Interviewer: How does a small protein hold on to a helical surface where greasy side chains lie among exposed carboxylates? Burying the first is usually rewarding, but burying the second without a partner is costly. That is the problem posed by our target, the NIF system FeS cluster assembly NifU N-terminal domain-containing protein from Candidatus Magasanikbacteria.

The target sequence is: MDEIYREYILDLYRNPLNKKTLADFDVQHREYNPHCGDDIEVFIKFDEDGRVADIGHQGTGCAISQAAVSLIMEYVKGKAKEEILVISDSTMIELLGIPISPMRMKCATLGLQAIRKGIEHGLNEFNESKRI

The starting design, a 78-residue minibinder, is: QLEFSFKFLGLNEEEAEILMEVYYETLAETDPNTSDSEILREIRRLVEEKARGMSEVRMIKIAAFIKFLVRRYRRRNQ

This is the structural model for those sequences.
Amino acid sequence: MDEIYREYILDLYRNPLNKKTLADFDVQHREYNPHCGDDIEVFIKFDEDGRVADIGHQGTGCAISQAAVSLIMEYVKGKAKEEILVISDSTMIELLGIPISPMRMKCATLGLQAIRKGIEHGLNEFNESKRI
Amino acid sequence: QLEFSFKFLGLNEEEAEILMEVYYETLAETDPNTSDSEILREIRRLVEEKARGMSEVRMIKIAAFIKFLVRRYRRRNQ
Repeated sequence: MDEIYREYILDLYRNPLNKKTLADFDVQHREYNPHCGDDIEVFIKFDEDGRVADIGHQGTGCAISQAAVSLIMEYVKGKAKEEILVISDSTMIELLGIPISPMRMKCATLGLQAIRKGIEHGLNEFNESKRI
Repeated sequence: QLEFSFKFLGLNEEEAEILMEVYYETLAETDPNTSDSEILREIRRLVEEKARGMSEVRMIKIAAFIKFLVRRYRRRNQ
């Protein structure tokens, strides 16, 4: 791996994008990887058209997981829920721009997983409330 | 150094020229005190303006890398 690109990943880890909580959110969801201790919590606010109006993350993890969540949040800004739910793991790896071994795949995709599962849980709660 | 980074990003010659144009334009149009969020927003706007056929994934990857290069230059030349 190019030394300057490794420097970029470490810089993104040390100076993350979108690392914040939201005071007003529609989604709050946390994913934890017990094997490595990576811990990512996501906050999403949707606008009236159902598109991401604001998004943030909290937590700790390895350089790969933190860089990945920073980048995926730039990608999901302005997207509708259905667009986000179909984002593939391969898209996440493309955003990172480095080879990711199968052993590191969970680190690379933890943030995307937190976003997708957070949206899925919100949809399930909405559908369950309508059953009444 | 930058040319090696273009190969790693998988950029063709035209895309590499866009990266360099936006990099130098960003250095010229922002100051060292501009926040990372504001710099990235400006870079994304410039990349989108210049590279209308590029995928959103590639535009974001390039924009984030340009922001890093701008910060790297400024740290080294403060």

Designer: Every structure and outcome here is a computer model's prediction, not a measurement. The binder rests mainly on its helix 4, with support from helices 1 and 3. Mutations always refer to the binder, and each candidate is compared with the current lead, initially the starting design.

Interviewer: What happens with Phe4Asn and Phe68Tyr?

Designer: Predicted binding is essentially unchanged, so neither is kept. Position 4, in helix 1, goes from no steady contact to grazing target Asp2. On helix 4, Phe68 lies against target Ile4, Glu7, Tyr8 and Asp11. Tyrosine keeps the ring and hydrogen-bonds to Glu7 but loses Ile4, perhaps an even trade.

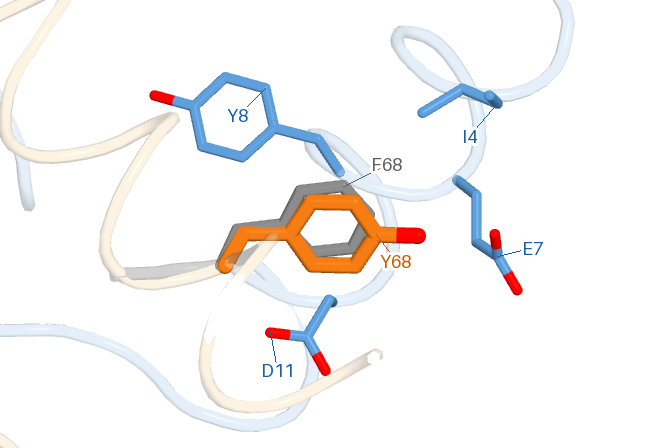
Phe68Tyr beside target Ile4, Glu7, Tyr8 and Asp11, with the old side chain gray, the new one orange and target residues blue. The close-ups each come from a single predicted structure, whose polar contacts are dashed; only those that persist from model to model count as bonds in the text.

Interviewer: And Phe8Tyr with Phe68Ile?

Designer: That pair is expected to hurt. In helix 1, position 8 shifts from target Met1, Asp2 and Tyr5 to Asp2 and Ile4. Ile68 retains only target Tyr8 and Asp11, and binder Arg75 loses its salt bridge to Asp11. A branched side chain may cover this patch less well than a flat ring, though either mutation could contribute.

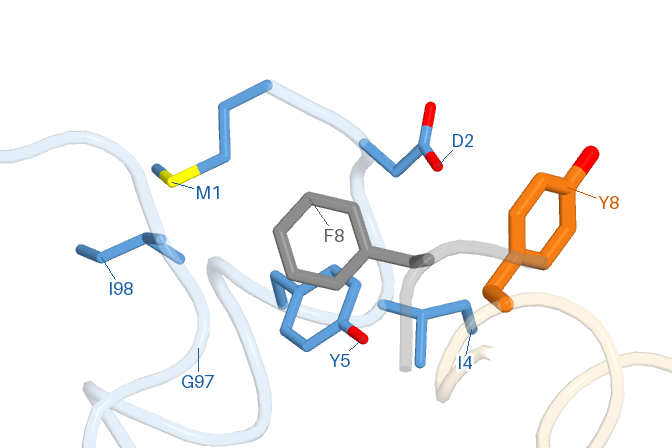
Phe8Tyr near target Met1, Asp2, Ile4 and Tyr5.

Interviewer: What about Phe8Ala and Arg44Lys?

Designer: They make no clear predicted difference and are set aside. Ala8 gives up the ring's contacts and only brushes target Gly97, which suggests that the ring is dispensable. In helix 3, lysine preserves Arg44's salt bridge to target Glu74.

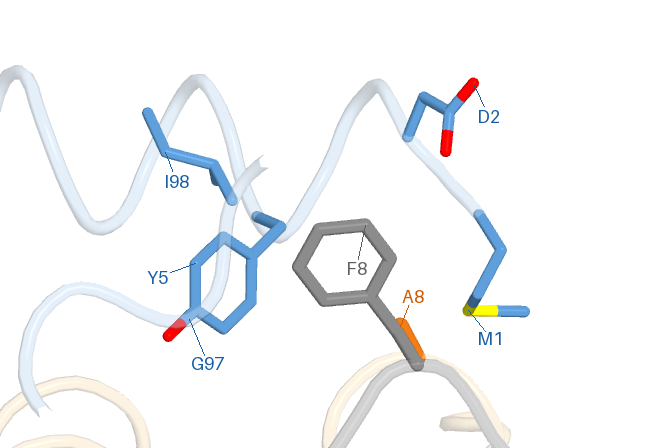
Phe8Ala near target Met1, Asp2, Tyr5 and Gly97.

Interviewer: How do Phe68Leu and Leu69Val fare?

Designer: Predicted binding is weaker. Leu68 touches target Glu7 and Asp11 but leaves Ile4 and Tyr8, while its neighbor at 69 loses a faint contact with Ile4. Binder Phe65 also slips off Tyr8, so poorer coverage of that target ring is a plausible cause.

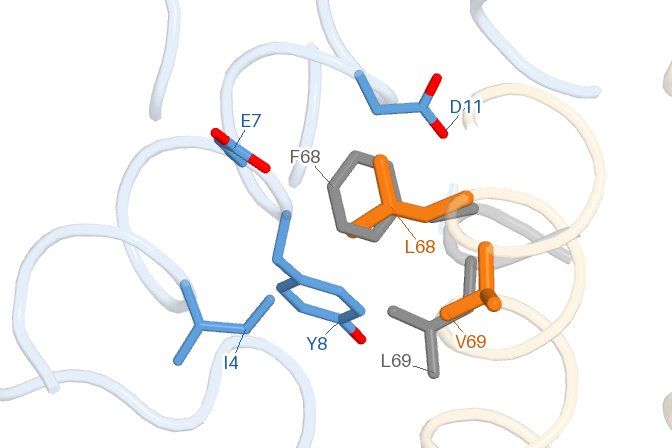
Phe68Leu and Leu69Val beside target Ile4, Glu7, Tyr8 and Asp11.

Interviewer: Suppose Phe8Ala is paired with Ala64Val?

Designer: This is predicted to improve binding, and it becomes the current lead with both mutations. Ala64, midway along helix 4, reaches only target Tyr8. Valine extends to Leu12, Leu17 and Leu71 as well, apparently filling a hydrophobic hollow. Ala8 has no steady contact here and showed no benefit alongside Arg44Lys, so valine is the likelier source of the gain.

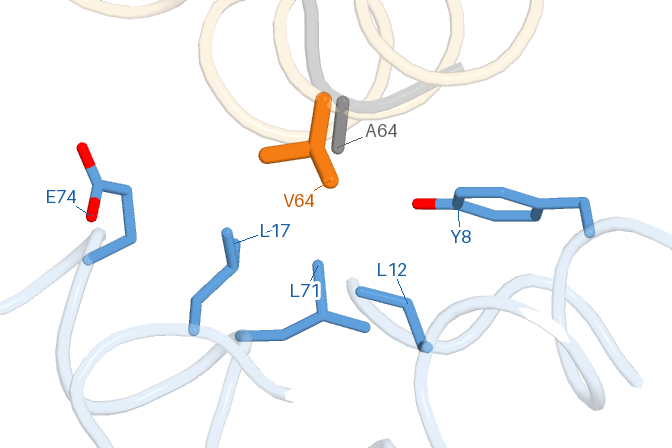
Ala64Val among target Tyr8, Leu12, Leu17 and Leu71.

Interviewer: What comes of Arg44Lys with Phe65Tyr?

Designer: The pair is computed to be neutral, and the lead stands. Lys44 keeps the salt bridge to target Glu74 but drops arginine's hydrogen bond to that residue's backbone. On helix 4, Tyr65 sits against target Tyr5 and Tyr8 just as phenylalanine does, with no new bond from its hydroxyl.

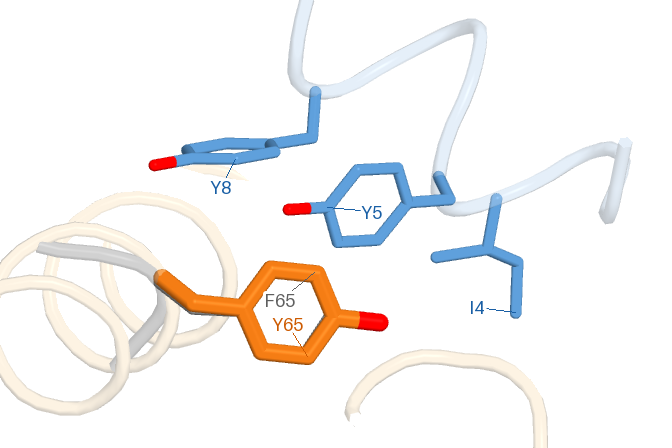
Phe65Tyr beside target Ile4, Tyr5 and Tyr8.

Interviewer: And Phe65Tyr with Glu56Asp?

Designer: Predicted binding stays about level, so neither carries forward. Tyr65 again keeps the same aromatic partners. Near the start of helix 4, the shorter Asp56 loses target Tyr75 but still pairs with Lys79, suggesting some latitude in the acid's length.

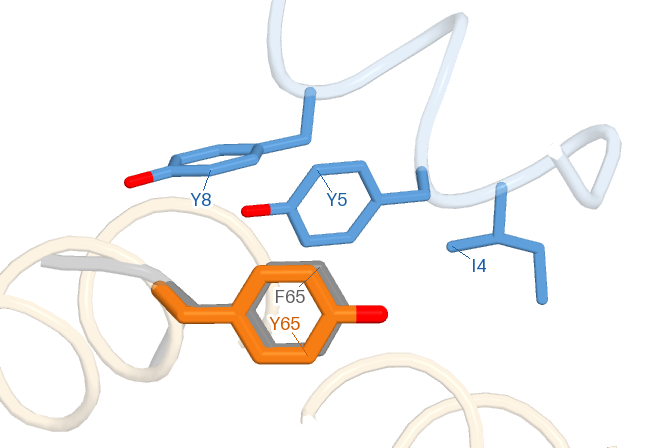
Phe65Tyr against target Ile4, Tyr5 and Tyr8.

Interviewer: What do Leu19Phe and Lys67Arg do?

Designer: Together they are computed to be favorable, and both enter the current lead. On helix 4, Lys67 only skims target Leu17. Arginine settles against it and hydrogen-bonds to the backbone of Asn15, a natural role for a guanidinium group beside a loop. Binder Lys61 also gains a hydrogen bond to target Glu94's backbone and contact with Leu95. Position 19, in helix 2, has no steady target contact in either form, but an indirect effect remains possible.

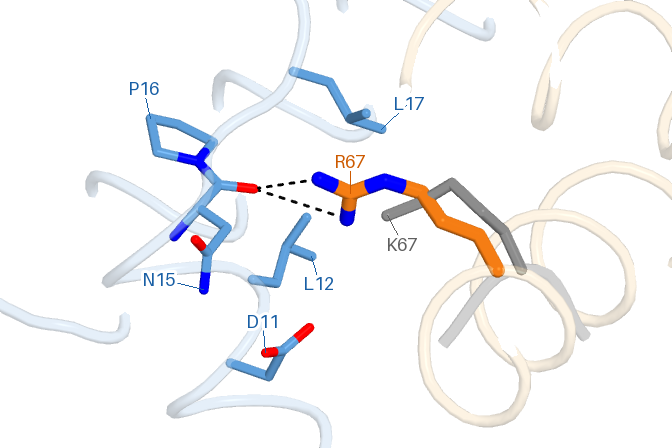
Lys67Arg beside target Asp11, Asn15, Pro16 and Leu17.

Interviewer: How about Ser5Ala and Lys61Arg?

Designer: They are expected neither to help nor to hurt, and the lead remains. Position 5, in helix 1, loses a marginal touch on target Ile4. On helix 4, Arg61 stays against target Leu95 and exchanges the hydrogen bond to Glu94's backbone for one to Tyr5, which may compensate.

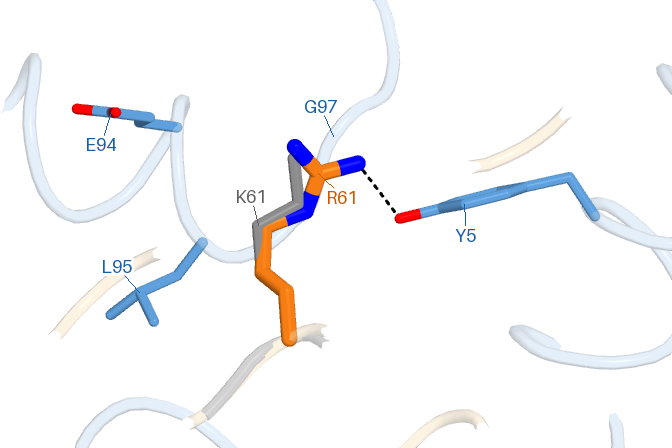
Lys61Arg near target Tyr5, Glu94 and Leu95.

Interviewer: And Lys61Leu with Phe65His?

Designer: Predicted binding hardly moves, so these are left behind too. Leu61 abandons target Glu94 and Leu95 for Gly97. His65 keeps target Tyr8 but loses Ile4 and Tyr5, both of which Phe65 touches in this lead. Binder Phe4 and Leu9 pick up those residues, possibly offsetting the loss.

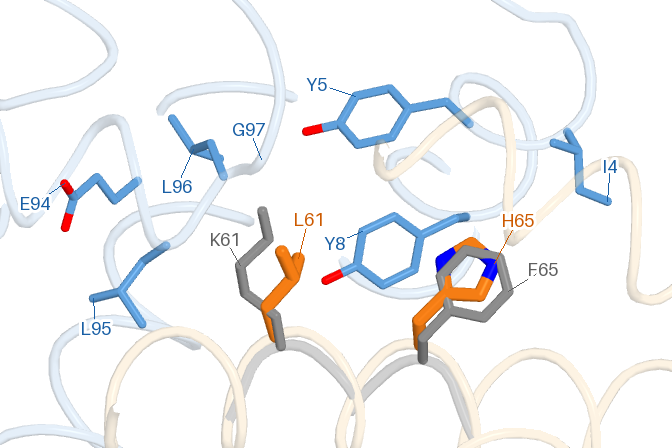
Lys61Leu and Phe65His near target Ile4, Tyr5, Tyr8, Glu94, Leu95 and Gly97.

Interviewer: What if Arg44Lys accompanies Arg72Lys?

Designer: The prediction is much the same, with no change of lead. Lys44 still forms a salt bridge with target Glu74, and Lys72, toward the end of helix 4, keeps the one with target Glu7. Either positive side chain seems adequate at these positions.

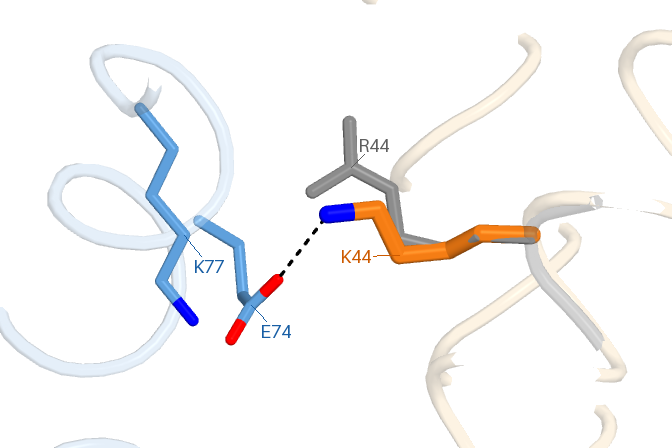
Arg44Lys beside target Glu74 and Lys77.

Interviewer: Where do Arg44Leu and Val57Phe leave things?

Designer: They are predicted to impair binding. Leucine can form neither the salt bridge nor the hydrogen bond to target Glu74. Early in helix 4, Phe57 adds target Thr91 to valine's partners, Tyr75, Glu94 and Leu95, but binder Glu56 loses Tyr75 and Ile60 loses Leu95. The missing charge, crowding by the ring, or both could be responsible.

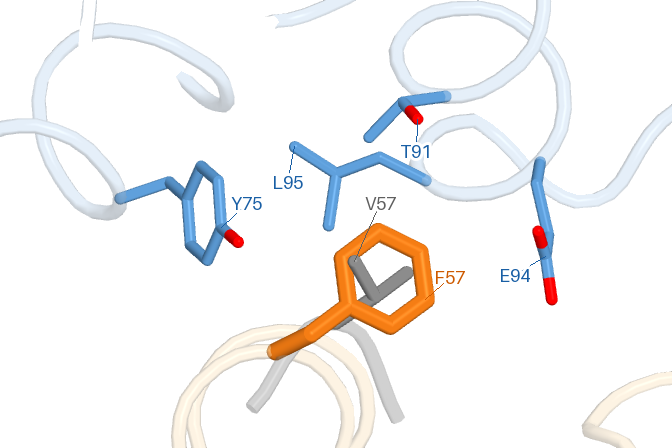
Val57Phe beside target Tyr75, Thr91, Glu94 and Leu95.

Interviewer: What about Glu56Asp and Arg75Gln?

Designer: There is no appreciable shift in predicted binding, and the lead holds. Asp56 keeps both target Tyr75 and the salt bridge to Lys79. At the far end of helix 4, Gln75 gives up arginine's pairing with target Asp11. That may be tolerable because binder Arg71 also serves Asp11.

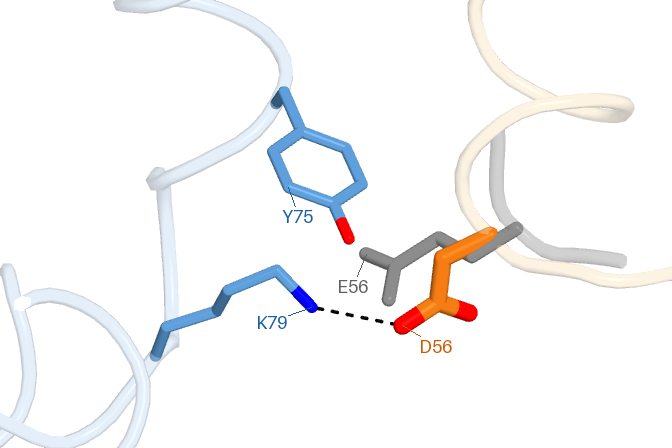
Glu56Asp beside target Tyr75 and Lys79.

Interviewer: How does the candidate with Phe68Met and Arg72Gln compare?

Designer: It is computed to be unfavorable. Met68 reaches the same target residues as phenylalanine, though a flexible chain may fit them less snugly. Gln72 reduces the salt bridge with target Glu7 to a hydrogen bond, and binder Val64 loses target Leu17. The effects of the two mutations cannot be separated.

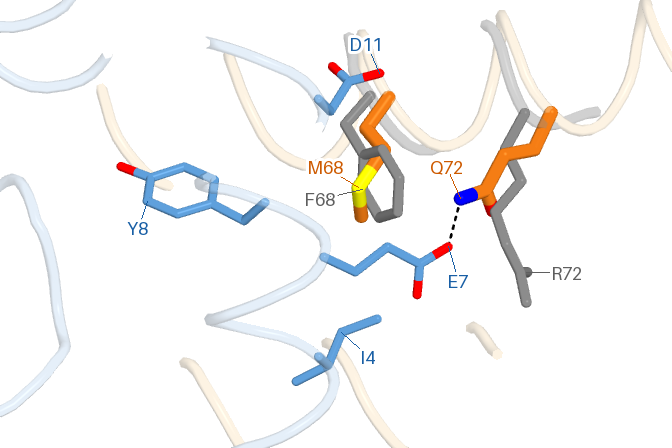
Phe68Met and Arg72Gln beside target Ile4, Glu7, Tyr8 and Asp11.

Interviewer: And Ala8Leu with Val64Tyr?

Designer: Predicted binding is far weaker. Leu8 touches target Asp2 and Tyr5, as Ala8 does in this lead. Tyr64 hydrogen-bonds to target Glu74 and keeps Leu17 and Leu71, but leaves Tyr8 and Leu12. Binder Leu40 and Arg44 lose contacts with Glu74 too. I infer that the hollow suits valine better than alanine but cannot house tyrosine.

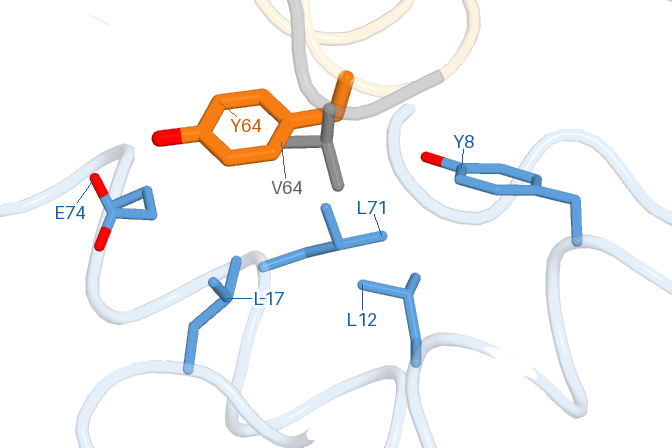
Val64Tyr among target Tyr8, Leu12, Leu17, Leu71 and Glu74.

Interviewer: What is the result for Ala8Glu and Val57Ala?

Designer: These are expected to hurt. Glu8 puts a negative charge close to target Asp2, where repulsion is likely. Ala57 retains target Tyr75, Glu94 and Leu95 but offers them less nonpolar surface, and binder Lys61 loses its hydrogen bond to Glu94's backbone. Both mutations may cost something.

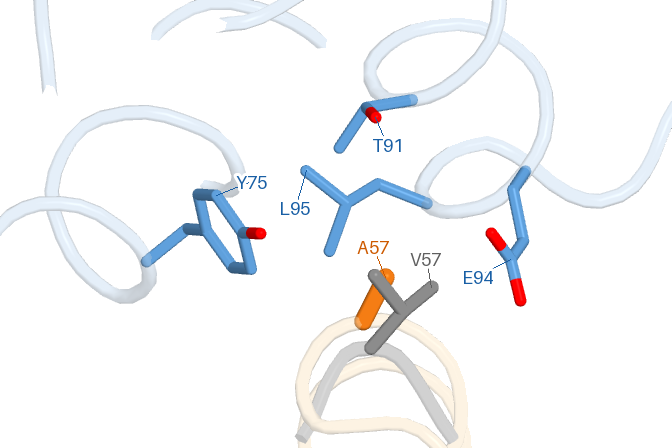
Val57Ala beside target Tyr75, Glu94 and Leu95.

Interviewer: And Arg44Ala with Phe68Leu?

Designer: That combination is predicted to impair binding severely. Ala44 loses hold of target Glu74, and Leu68 again leaves target Ile4 and Tyr8. Between them, binder Val64 comes away from target Leu17 and Leu71. Weakening both flanks may unseat the center.

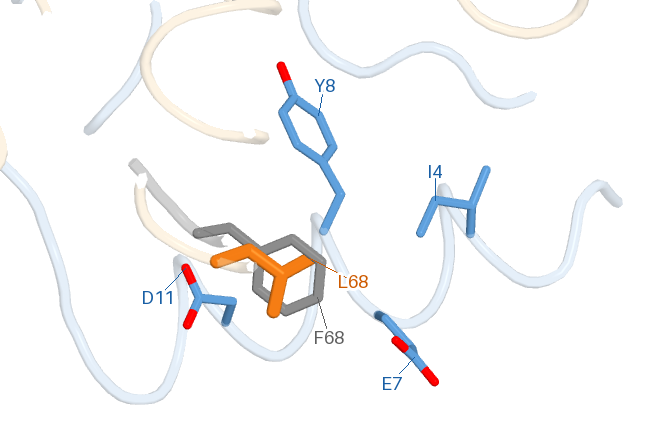
Phe68Leu near target Ile4, Glu7, Tyr8 and Asp11.

Interviewer: What happens with Leu40Ala and Phe68Pro?

Designer: They are computed to be strongly unfavorable. Leu40, in helix 3, rests on target Leu17 and Glu74, whereas alanine only just reaches Leu17. Pro68 keeps target Asp11 alone. Proline also lacks the backbone NH that a helix uses for hydrogen bonding, so distortion of helix 4 may compound the lost packing.

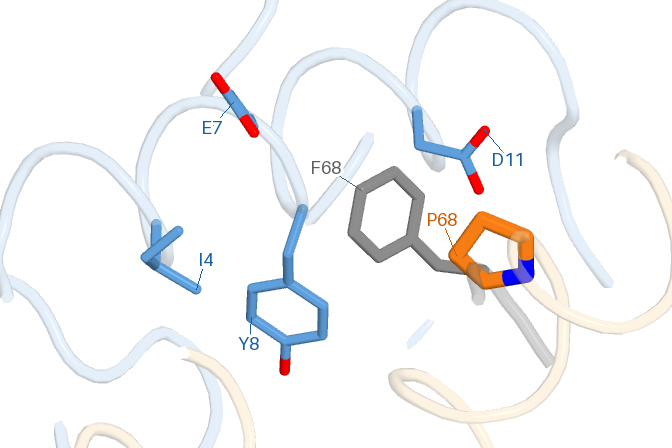
Phe68Pro near target Ile4, Glu7, Tyr8 and Asp11.

Interviewer: How about Ala8Asp and Lys61His?

Designer: Predicted binding weakens. Asp8 makes a backbone hydrogen bond to target Tyr5 but places another acid near Asp2. His61 trades target Glu94 and Leu95 for Gly97. Leucine at 61 makes a similar trade in a neutral candidate, so charge repulsion is the more likely explanation.

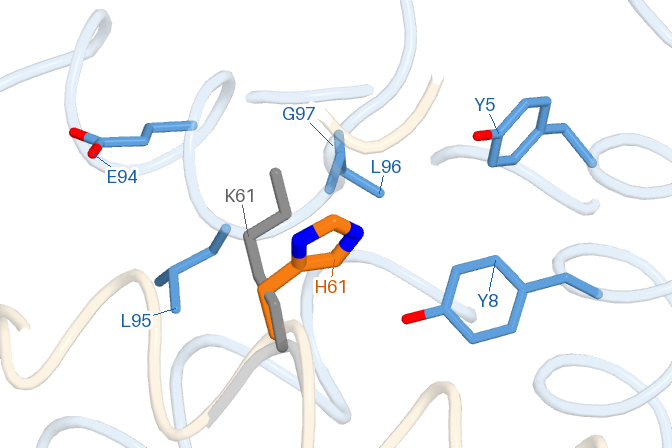
Lys61His near target Tyr5, Glu94, Leu95 and Gly97.

Interviewer: Which design comes out best overall?

Designer: The one carrying Phe8Ala, Leu19Phe, Ala64Val and Lys67Arg. Its predicted binding is far stronger than the starting design's, and its interface is modelled with confidence.

Its sequence is: QLEFSFKALGLNEEEAEIFMEVYYETLAETDPNTSDSEILREIRRLVEEKARGMSEVRMIKIAVFIRFLVRRYRRRNQ

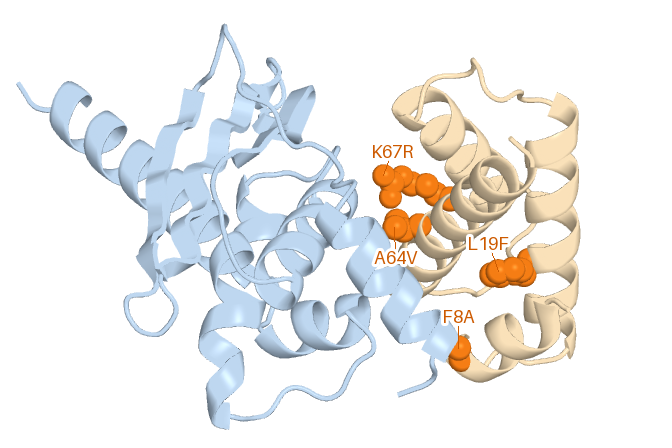
The whole final complex, with the target pale blue, the binder pale orange and side chains that differ from the start as orange spheres.

Interviewer: So what does this target want from a binder?

Designer: The predictions favor a closely fitted hydrophobic center with polar partners around it, though paired mutations make each assignment an inference. Binder position 64 suits a compact nonpolar side chain, valine here, against target Tyr8, Leu12, Leu17 and Leu71. Position 68 favors phenylalanine or tyrosine over the target's first helix. Binder Leu40, Val57, Ile60 and Phe65 extend the packing, with some freedom at 65.

Around that center, the predictions favor arginine at 67 for the backbone of target Asn15, and arginine or lysine at 44 and 72 for target Glu74 and Glu7. Binder Arg71 pairs with target Asp11, and either acid at 56 with target Lys79. Positions 61 and 75 appear more forgiving.

The things to avoid are a bulky ring at 64, a nonaromatic residue at 68, especially proline, and an acid at 8 beside target Asp2. Candidates that remove the charge at 44 or 72, shrink Leu40, or replace Val57 with alanine or phenylalanine also have weaker predicted binding.